Side-chain substitutions in a minibinder against a START domain-containing protein

The surface covered by the binder was a stretch of loops, strands and short helices on a START domain-containing protein from Onchocercidae, where aromatic and aliphatic side chains lay among charged ones. Every structure and every effect on binding described here was computed, and none was measured.

Target sequence: MIKLTEKKKQRNRKRNIDASNDTNNYHHSKYQNETDISSRSSAQIIHSAKSSNFKRPQVTPPTLSESTKWRYIGVCTKYEAEIIVHHLTEFRFYHQWDPSVNLNDIHYLPLTVVYRSSAGDHFHWLVRTMGEIIKNKDTKRKEYKIRSYYIEHSGPSLPTLNELIKCYENRTYNRYGHVDVFRLQ

Starting binder, 68 residues: SLKEAISILKNDYGFNEDEIREVLSSFLNEFGLPYFSSPEAPEVSDDGSVDFTKALEKVVKKFLKKKQ

Folding the sequences together gives this model.
Amino acid sequence: MIKLTEKKKQRNRKRNIDASNDTNNYHHSKYQNETDISSRSSAQIIHSAKSSNFKRPQVTPPTLSESTKWRYIGVCTKYEAEIIVHHLTEFRFYHQWDPSVNLNDIHYLPLTVVYRSSAGDHFHWLVRTMGEIIKNKDTKRKEYKIRSYYIEHSGPSLPTLNELIKCYENRTYNRYGHVDVFRLQ
Amino acid sequence: SLKEAISILKNDYGFNEDEIREVLSSFLNEFGLPYFSSPEAPEVSDDGSVDFTKALEKVVKKFLKKKQ
């Protein structure tokens, strides 16, 4: 559940993160998706779907670095992600699927980092963002503009996911003879 | 919106949960990892900056082609 934020919370970005149940809390679950395209024949929906978002029209995929592409696992459960991360100090990321939630109740898929520490334990953290809601005068729509990505509360915060990942590829924290990429505990 | 995407995949294409996850993985990998995932975004239900349904259709076509 998005505990963190609606509009105003863009101003209070750091504090909302601290409030967290870091876990996906679908339990409170009145999902508020308002628009479900009514089902019709598959072919029509594929063809006639709102192809005309000419106001912000570029379906331009973000350019992912090769490292980012390699580290992304896909949509999987927490435990599937752990199985994929074999090597000590390896980190990957995925969109977390909660198999206990009914398909009709899924509202979002948290972008999550899975990390296997030097001690062999698995850790999962949300990839978080800071940003602001901007009102487009022409479309009257509110858009969320991401200004930065971060994982650790006091760690790097960078404008793109590629940059954030590159930053972590070379980080080390030495603690009691254990060298890890993330600060543990 | 994610709920809309799941409804299309489930109801219009008849995909099961595993197929839905695979299509969503491909979609997110191709069109942007931040989609559906920002806890600070109010809803991400409005993906107007990407032609959401056309992008989804493209991914579904690739998926069906691979299933052969």

The binder's first helix lay against target Leu103 and Ile106, and its second ran past target Trp97, Val75 and Tyr72. The following loop made backbone hydrogen bonds to target His95 and Leu109, and the third helix reached target Tyr144. Each mutant was made from and compared with the reference, the best design up to that point. All substituted positions belong to the binder.

1. With the starting design as the baseline, alanine in place of Leu2, lysine in place of Arg21 and aspartate in place of Leu24 sharply lowered predicted affinity. No reliable pose emerged. Leu2, in the N-terminal loop, had rested against target His107, Tyr108 and Leu109. In the second helix, Arg21 had lain against target Val75 and Trp97 and formed a salt bridge with Glu80, while Leu24 had grazed target Val75, Trp97 and Leu109. Lost packing or a charge in nonpolar surroundings could have been responsible.

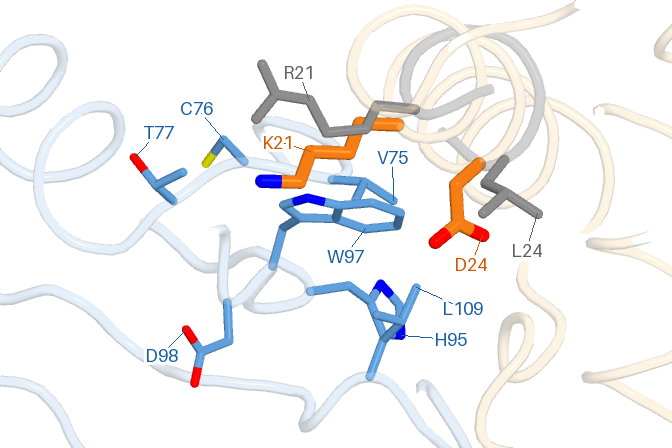
Lys21 and Asp24 laid onto the reference pose near target Val75, Trp97 and Leu109, with old side chains gray, new ones orange and target residues blue. Each close-up shows one of several predicted models, with close polar atoms joined by dashes; the text follows the consensus of the predictions, so the two can differ.

2. Glutamate in place of Asn11, aspartate in place of Leu24 and asparagine in place of Gly32 severely compromised predicted affinity. Again the binder could not be placed with confidence. Asn11, in the first helix, had made no lasting contact, and the loop residue Gly32 had only brushed target Pro62. Asp24, shared with mutant 1, was the likeliest cause, since burying a carboxylate among hydrophobic groups is costly, but it was never tested alone.

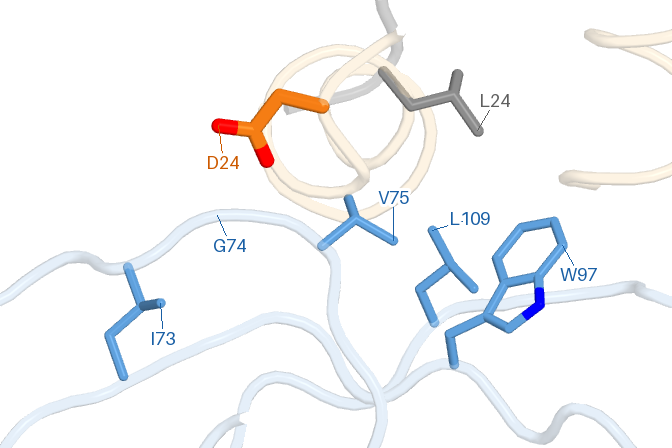
Aspartate in place of Leu24, laid onto the reference pose near target Val75, Trp97 and Leu109.

3. When phenylalanine in place of Leu28 and glycine in place of Val50 were introduced, predicted binding improved. In the second helix, Leu28 had reached only target His95, whereas the phenyl ring also met Tyr72, Val75 and Leu109 as the pose shifted. Position 50, in the fourth helix, had no steady contact either way, so fuller packing by the ring was a plausible explanation. This mutant became the reference.

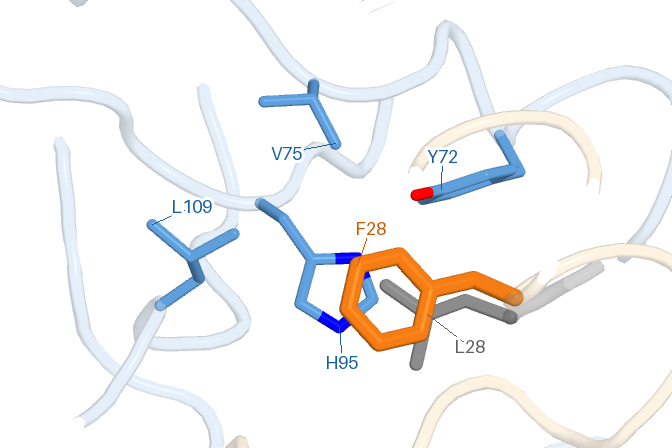
Phenylalanine in place of Leu28, with target Tyr72, Val75, His95 and Leu109.

4. Relative to the reference, serine in place of Ala41 and glutamine in place of Asp46 kept predicted affinity near baseline. In the third helix, serine loosened the contact with target Tyr144, and binder Pro42 left target Ile133 and Tyr144. In the next loop, glutamine lost a glancing contact with target Arg141. These contacts apparently contributed little, and the reference stood.

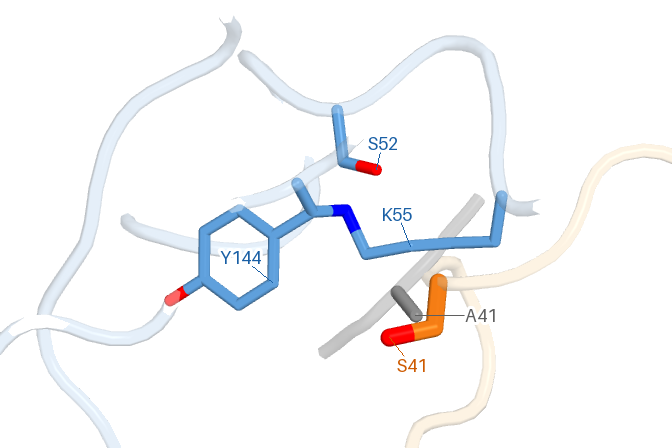
Serine in place of Ala41, with target Ser52, Lys55 and Tyr144.

5. Phenylalanine in place of Ala41 and alanine in place of Asp47 largely spared predicted affinity. The ring kept target Tyr144 and added Arg40, while the loop gave up the salt bridge from Asp47 to target Arg141. Binder Leu33 gained target Leu111, and binder Pro42 again lost its packing. Gains and losses may have cancelled, and neither substitution was kept.

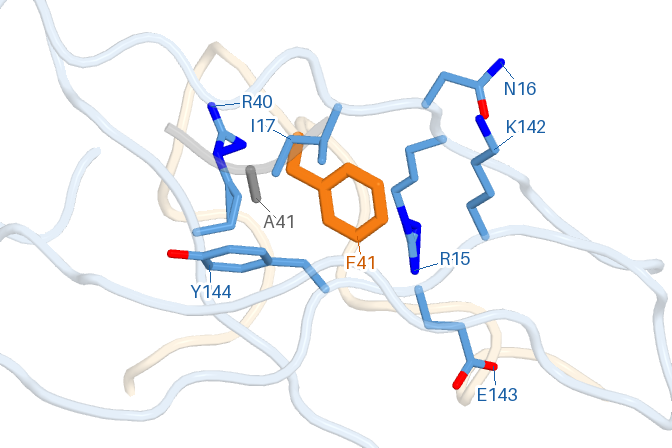
Phenylalanine in place of Ala41 near target Arg40 and Tyr144, with the old binder laid onto the new pose.

6. When serine in place of Pro34 and alanine in place of Ser37 were introduced, predicted binding stayed about the same. In the central loop, Pro34 had leaned on target Tyr149, whereas serine only skimmed Ile146 and Tyr149. Alanine still met target Leu111, suggesting that the hydroxyl of Ser37 was dispensable. Binder Ser45 gained a hydrogen bond to target Arg141, but the reference was unchanged.

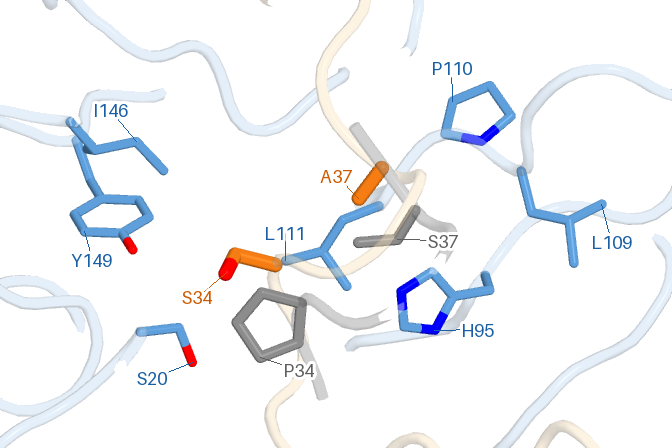
Serine in place of Pro34 and alanine in place of Ser37, with target Leu111, Ile146 and Tyr149.

7. Against the same baseline, arginine in place of Asn29 and glutamate in place of Asp47 raised predicted affinity. From the second helix, the longer arginine kept the contact with target Tyr72 and added a hydrogen bond to the backbone of Ile73. Glu47 lost the salt bridge to target Arg141, which made position 29 the more likely source of the gain. Both substitutions entered the reference.

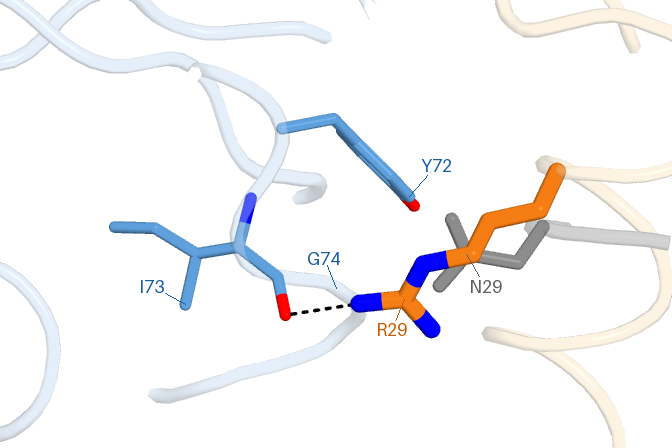
Arginine in place of Asn29, with target Tyr72, Ile73 and Gly74.

8. Arginine in place of Lys3 and lysine in place of Arg21 left predicted affinity essentially intact. Lys3, in the first helix, had grazed target Asn104, Ile106 and His107; arginine hydrogen-bonded to the Asn104 backbone and lay against His107. Lys21 preserved the packing against target Val75 and Trp97 and the salt bridge to Glu80, so it was probably not what harmed mutant 1. The reference was retained.

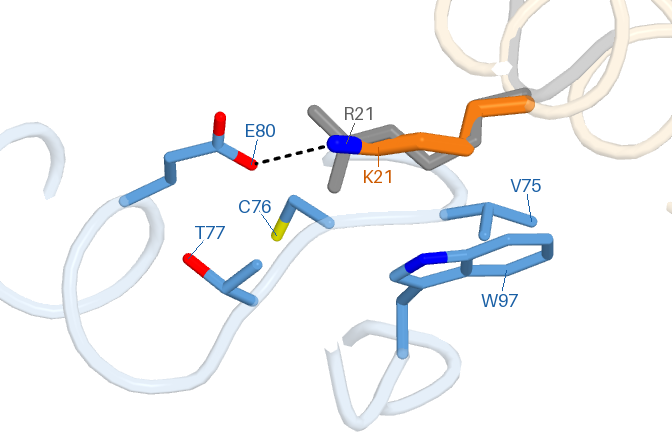
Lysine in place of Arg21, with target Val75, Glu80 and Trp97.

9. When serine in place of Pro34 and leucine in place of Gly48 were introduced, predicted binding strengthened. Serine again traded packing against target Tyr149 for light contact with Ile146 and Tyr149. Leu48, in a loop, just reached target Arg141, where glycine had made no steady contact. These small changes did not explain the gain, although the shifted pose brought binder Leu2 against target Ile106 and binder Leu33 against target Leu111. This mutant became the reference.

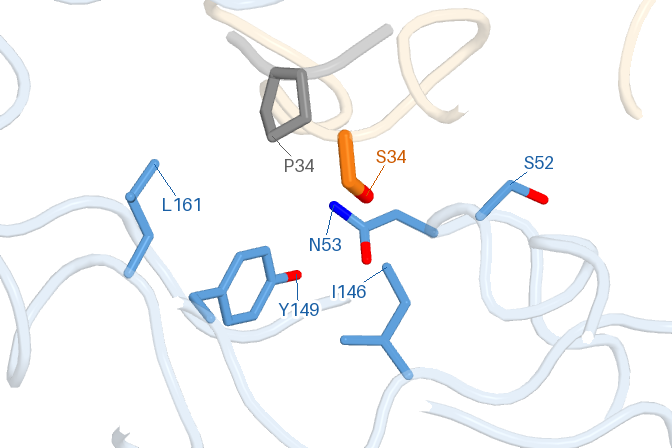
Serine in place of Pro34, with target Ile146, Tyr149 and Leu161.

10. Compared with this reference, leucine in place of Arg29, alanine in place of Pro42 and alanine in place of Val44 raised predicted affinity. Leu29 gave up the hydrogen bond to target Ile73 but nestled against Lys69 and Tyr72. In the third helix, Ala42 brushed target His107 and Tyr108, which proline had not steadily reached, and Ala44 exchanged target Ile133 for Tyr144 while keeping Lys142 and Glu143.

Binder Leu33 left target Leu111, but binder Glu43 now met target Ile133 and formed a salt bridge with Lys142, and binder Glu47 paired with target Arg141. Small, helix-favoring alanines may have let the helix settle differently, though no substitution could be credited alone. All three were carried forward.

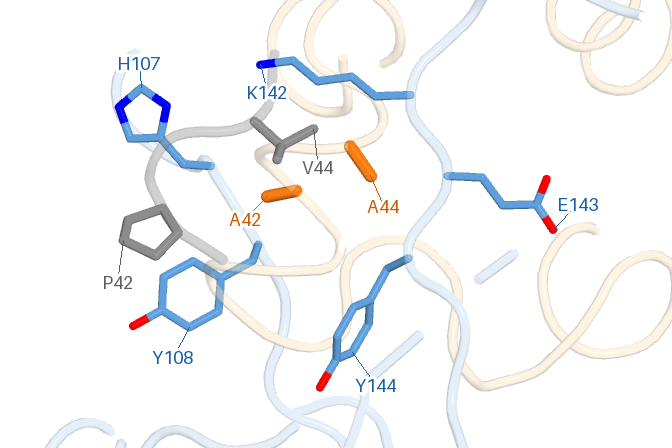
Alanine in place of both Pro42 and Val44 near target Tyr108, Lys142, Glu143 and Tyr144, with the old binder laid onto the new pose.

11. Arginine in place of Lys3 and asparagine in place of the fourth-helix Lys67 spared predicted affinity. Arginine kept the contact with target Asn104 and added packing and a hydrogen bond to His107. Asn67 made faint contact with target Arg11, where lysine had had no steady partner. An exposed hydrogen bond may gain little over one to water, and the reference stood.

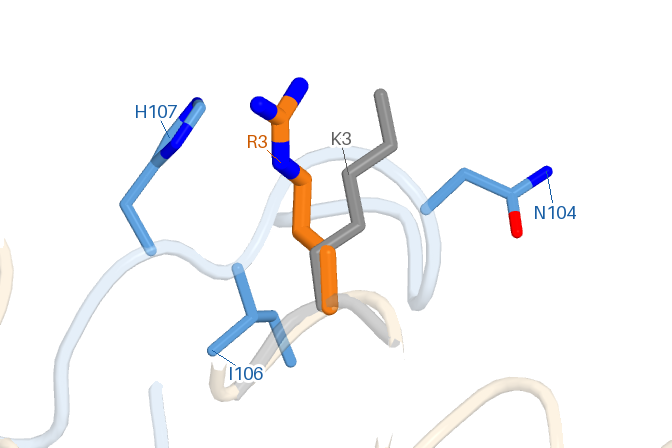
Arginine in place of Lys3 near target Asn104, Ile106 and His107, with the old binder laid onto the new pose.

12. When tyrosine was introduced in place of both Arg21 and Lys61, predicted binding weakened. Tyr21 still covered target Val75 and Trp97 but, being uncharged, lost the salt bridge to Glu80. Binder Glu17 also lost its hydrogen bond and packing with target Trp97, which binder Ile6 and Ile20 now touched instead. Position 61, in the fourth helix, remained without steady contact, so the lost polar interactions were the likelier cause. The mutant was discarded.

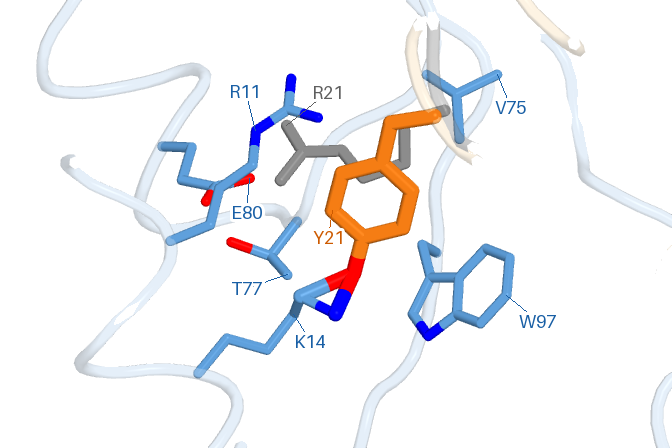
Tyrosine in place of Arg21 near target Val75, Glu80 and Trp97, with the old binder laid onto the new pose.

13. With the reference as the baseline, arginine in place of Lys3 and lysine in place of Arg21 held predicted affinity level. Arg3 added target His107 to the existing contact with Asn104. Lys21, with its aliphatic stem and charged tip, again matched arginine at target Val75, Trp97 and Glu80. Neither was adopted.

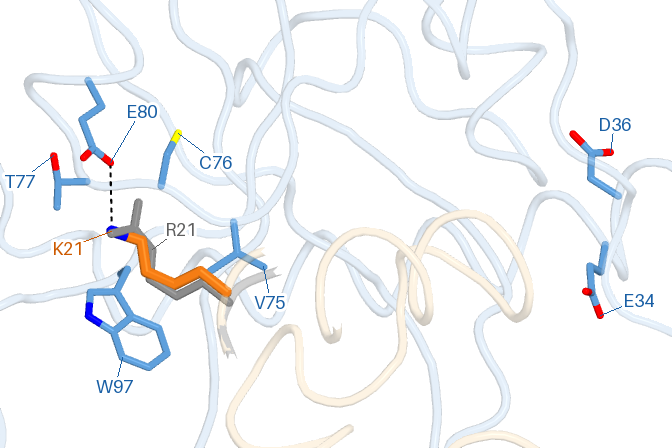
Lysine in place of Arg21, with target Val75, Thr77, Glu80 and Trp97.

14. Leucine in place of Phe28 and isoleucine in place of Ala44 compromised predicted affinity. Leu28 kept target His95 but lost Tyr72, Val75 and Leu109. Ile44 took up target Ile133 instead of Tyr144, much as valine had, and binder Glu43 lost both Ile133 and its salt bridge to target Lys142. New contacts elsewhere, including binder Leu33 with target Phe93, evidently did not compensate. Either substitution could have contributed, and the reference was retained.

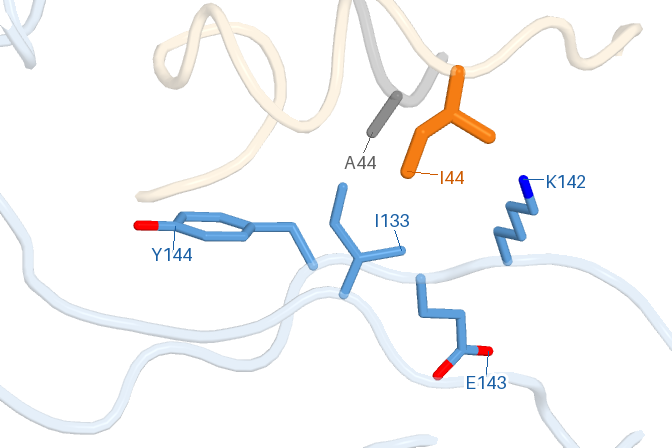
Isoleucine in place of Ala44, with target Ile133, Lys142, Glu143 and Tyr144.

15. When lysine in place of Arg21 and glutamate in place of Asp46 were introduced, predicted binding barely moved. Lysine preserved the contacts with target Val75, Trp97 and Glu80, and either acid at position 46 merely skirted target Lys142. Binder Ser49 left target Arg141 at no evident cost. The reference was unchanged.

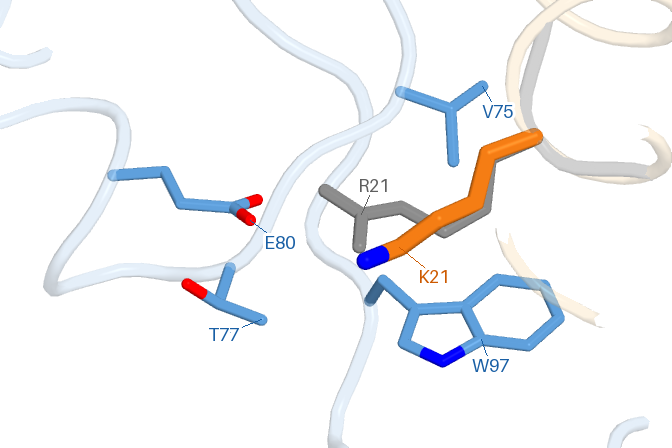
Lysine in place of Arg21 near target Val75, Glu80 and Trp97, with the old binder laid onto the new pose.

16. Measured against the reference in the model, asparagine in place of Asp12 and aspartate in place of Glu47 kept predicted affinity at baseline. Position 12, in the first helix, had no steady partner either way. The shorter Asp47 replaced the salt bridge to target Arg141 with a hydrogen bond from its own backbone, and binder Ser49 again left that arginine. This ion pair seemed optional, and neither substitution was kept.

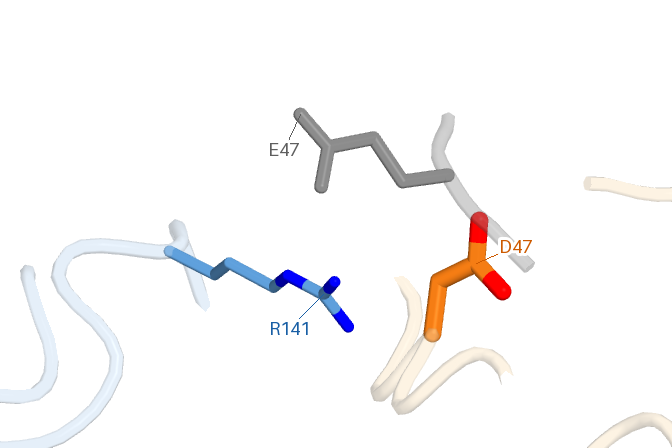
Aspartate in place of Glu47 near target Arg141, with the old binder laid onto the new pose.

17. Lysine in place of Arg21 and leucine in place of Phe28 roughly preserved predicted affinity. Lysine retained the contacts of arginine, while Leu28 again reached only target His95. Binder Leu33 gained target Phe93, and binder Glu47 and Ser49 left target Arg141. The phenyl ring was thus apparently dispensable here, which shifted suspicion in mutant 14 toward Ile44. The reference stood.

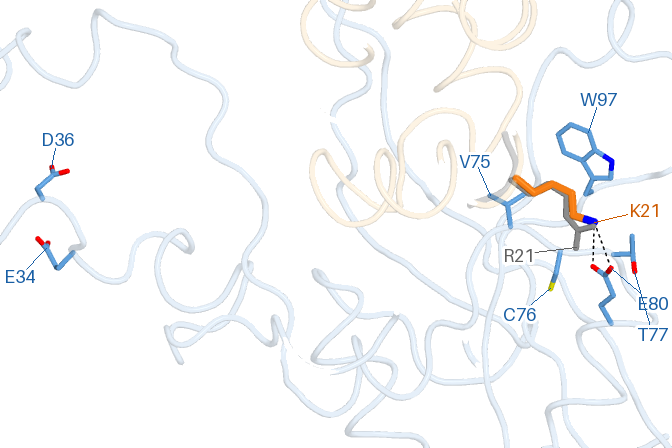
Lysine in place of Arg21, with target Val75, Cys76, Glu80 and Trp97.

18. When serine in place of Phe63 and leucine in place of Gln68 were introduced, predicted binding weakened. Neither position, in the fourth helix and at the C-terminus respectively, steadily touched the target before or after. Binder Lys10 left target Leu103 and binder Ser49 left target Arg141, but these losses did not clearly explain the result. Phe63 may have supported the binder's own fold. The mutant was discarded.

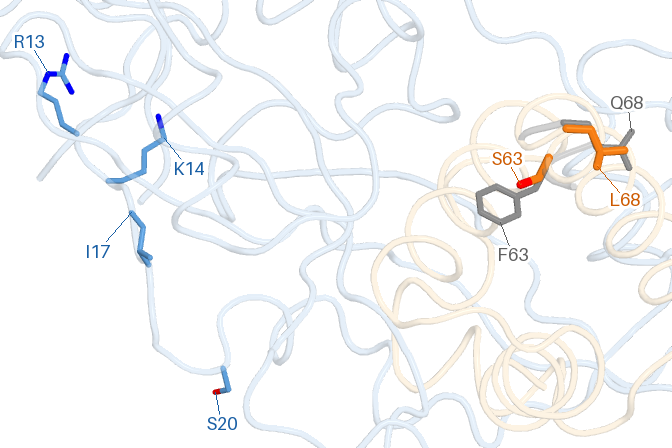
Serine in place of Phe63 and leucine in place of Gln68, with target Arg13, Lys14, Ile17 and Ser20.

The best design overall was mutant 10, which had a confidently modelled interface and was predicted to bind far better than the starting design. It carried Phe28, Leu29, Ser34, Ala42, Ala44, Glu47, Leu48 and Gly50.

Final binder: SLKEAISILKNDYGFNEDEIREVLSSFFLEFGLSYFSSPEAAEASDELSGDFTKALEKVVKKFLKKKQ

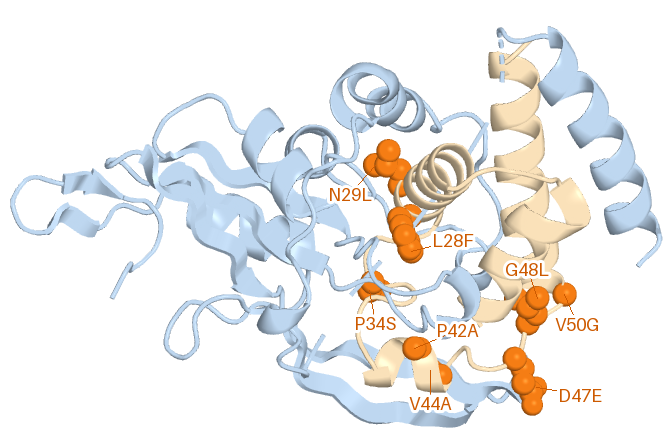
The whole final complex, with the target pale blue, the binder pale orange and the side chains that differ from the start as orange spheres.

The predictions favored an interface centered on the binder's second helix and the loop after it. Position 21 suited arginine or lysine, whose stems covered target Val75 and Trp97 while their charge met Glu80. Position 28 suited a hydrophobic residue, with phenylalanine packing more widely than leucine but not always doing better, and position 29 suited a side chain able to lie against target Tyr72. Binder Glu17, Ser25, Leu33 and Phe36, never varied, supplied hydrogen bonds to target Trp97, Val75, His95 and Leu109, respectively.

On the flanks, the favored design set binder Leu2 and Ile6 against target Ile106 and its neighbors, and used alanine at positions 42 and 44, with binder Glu43 pairing with target Lys142. Positions 3, 41, 46 and 47 were tolerant of the changes tried. The predictions argued most strongly against aspartate at position 24, and also against tyrosine at 21, isoleucine at 44 and serine at 63, although each was tested only alongside other substitutions.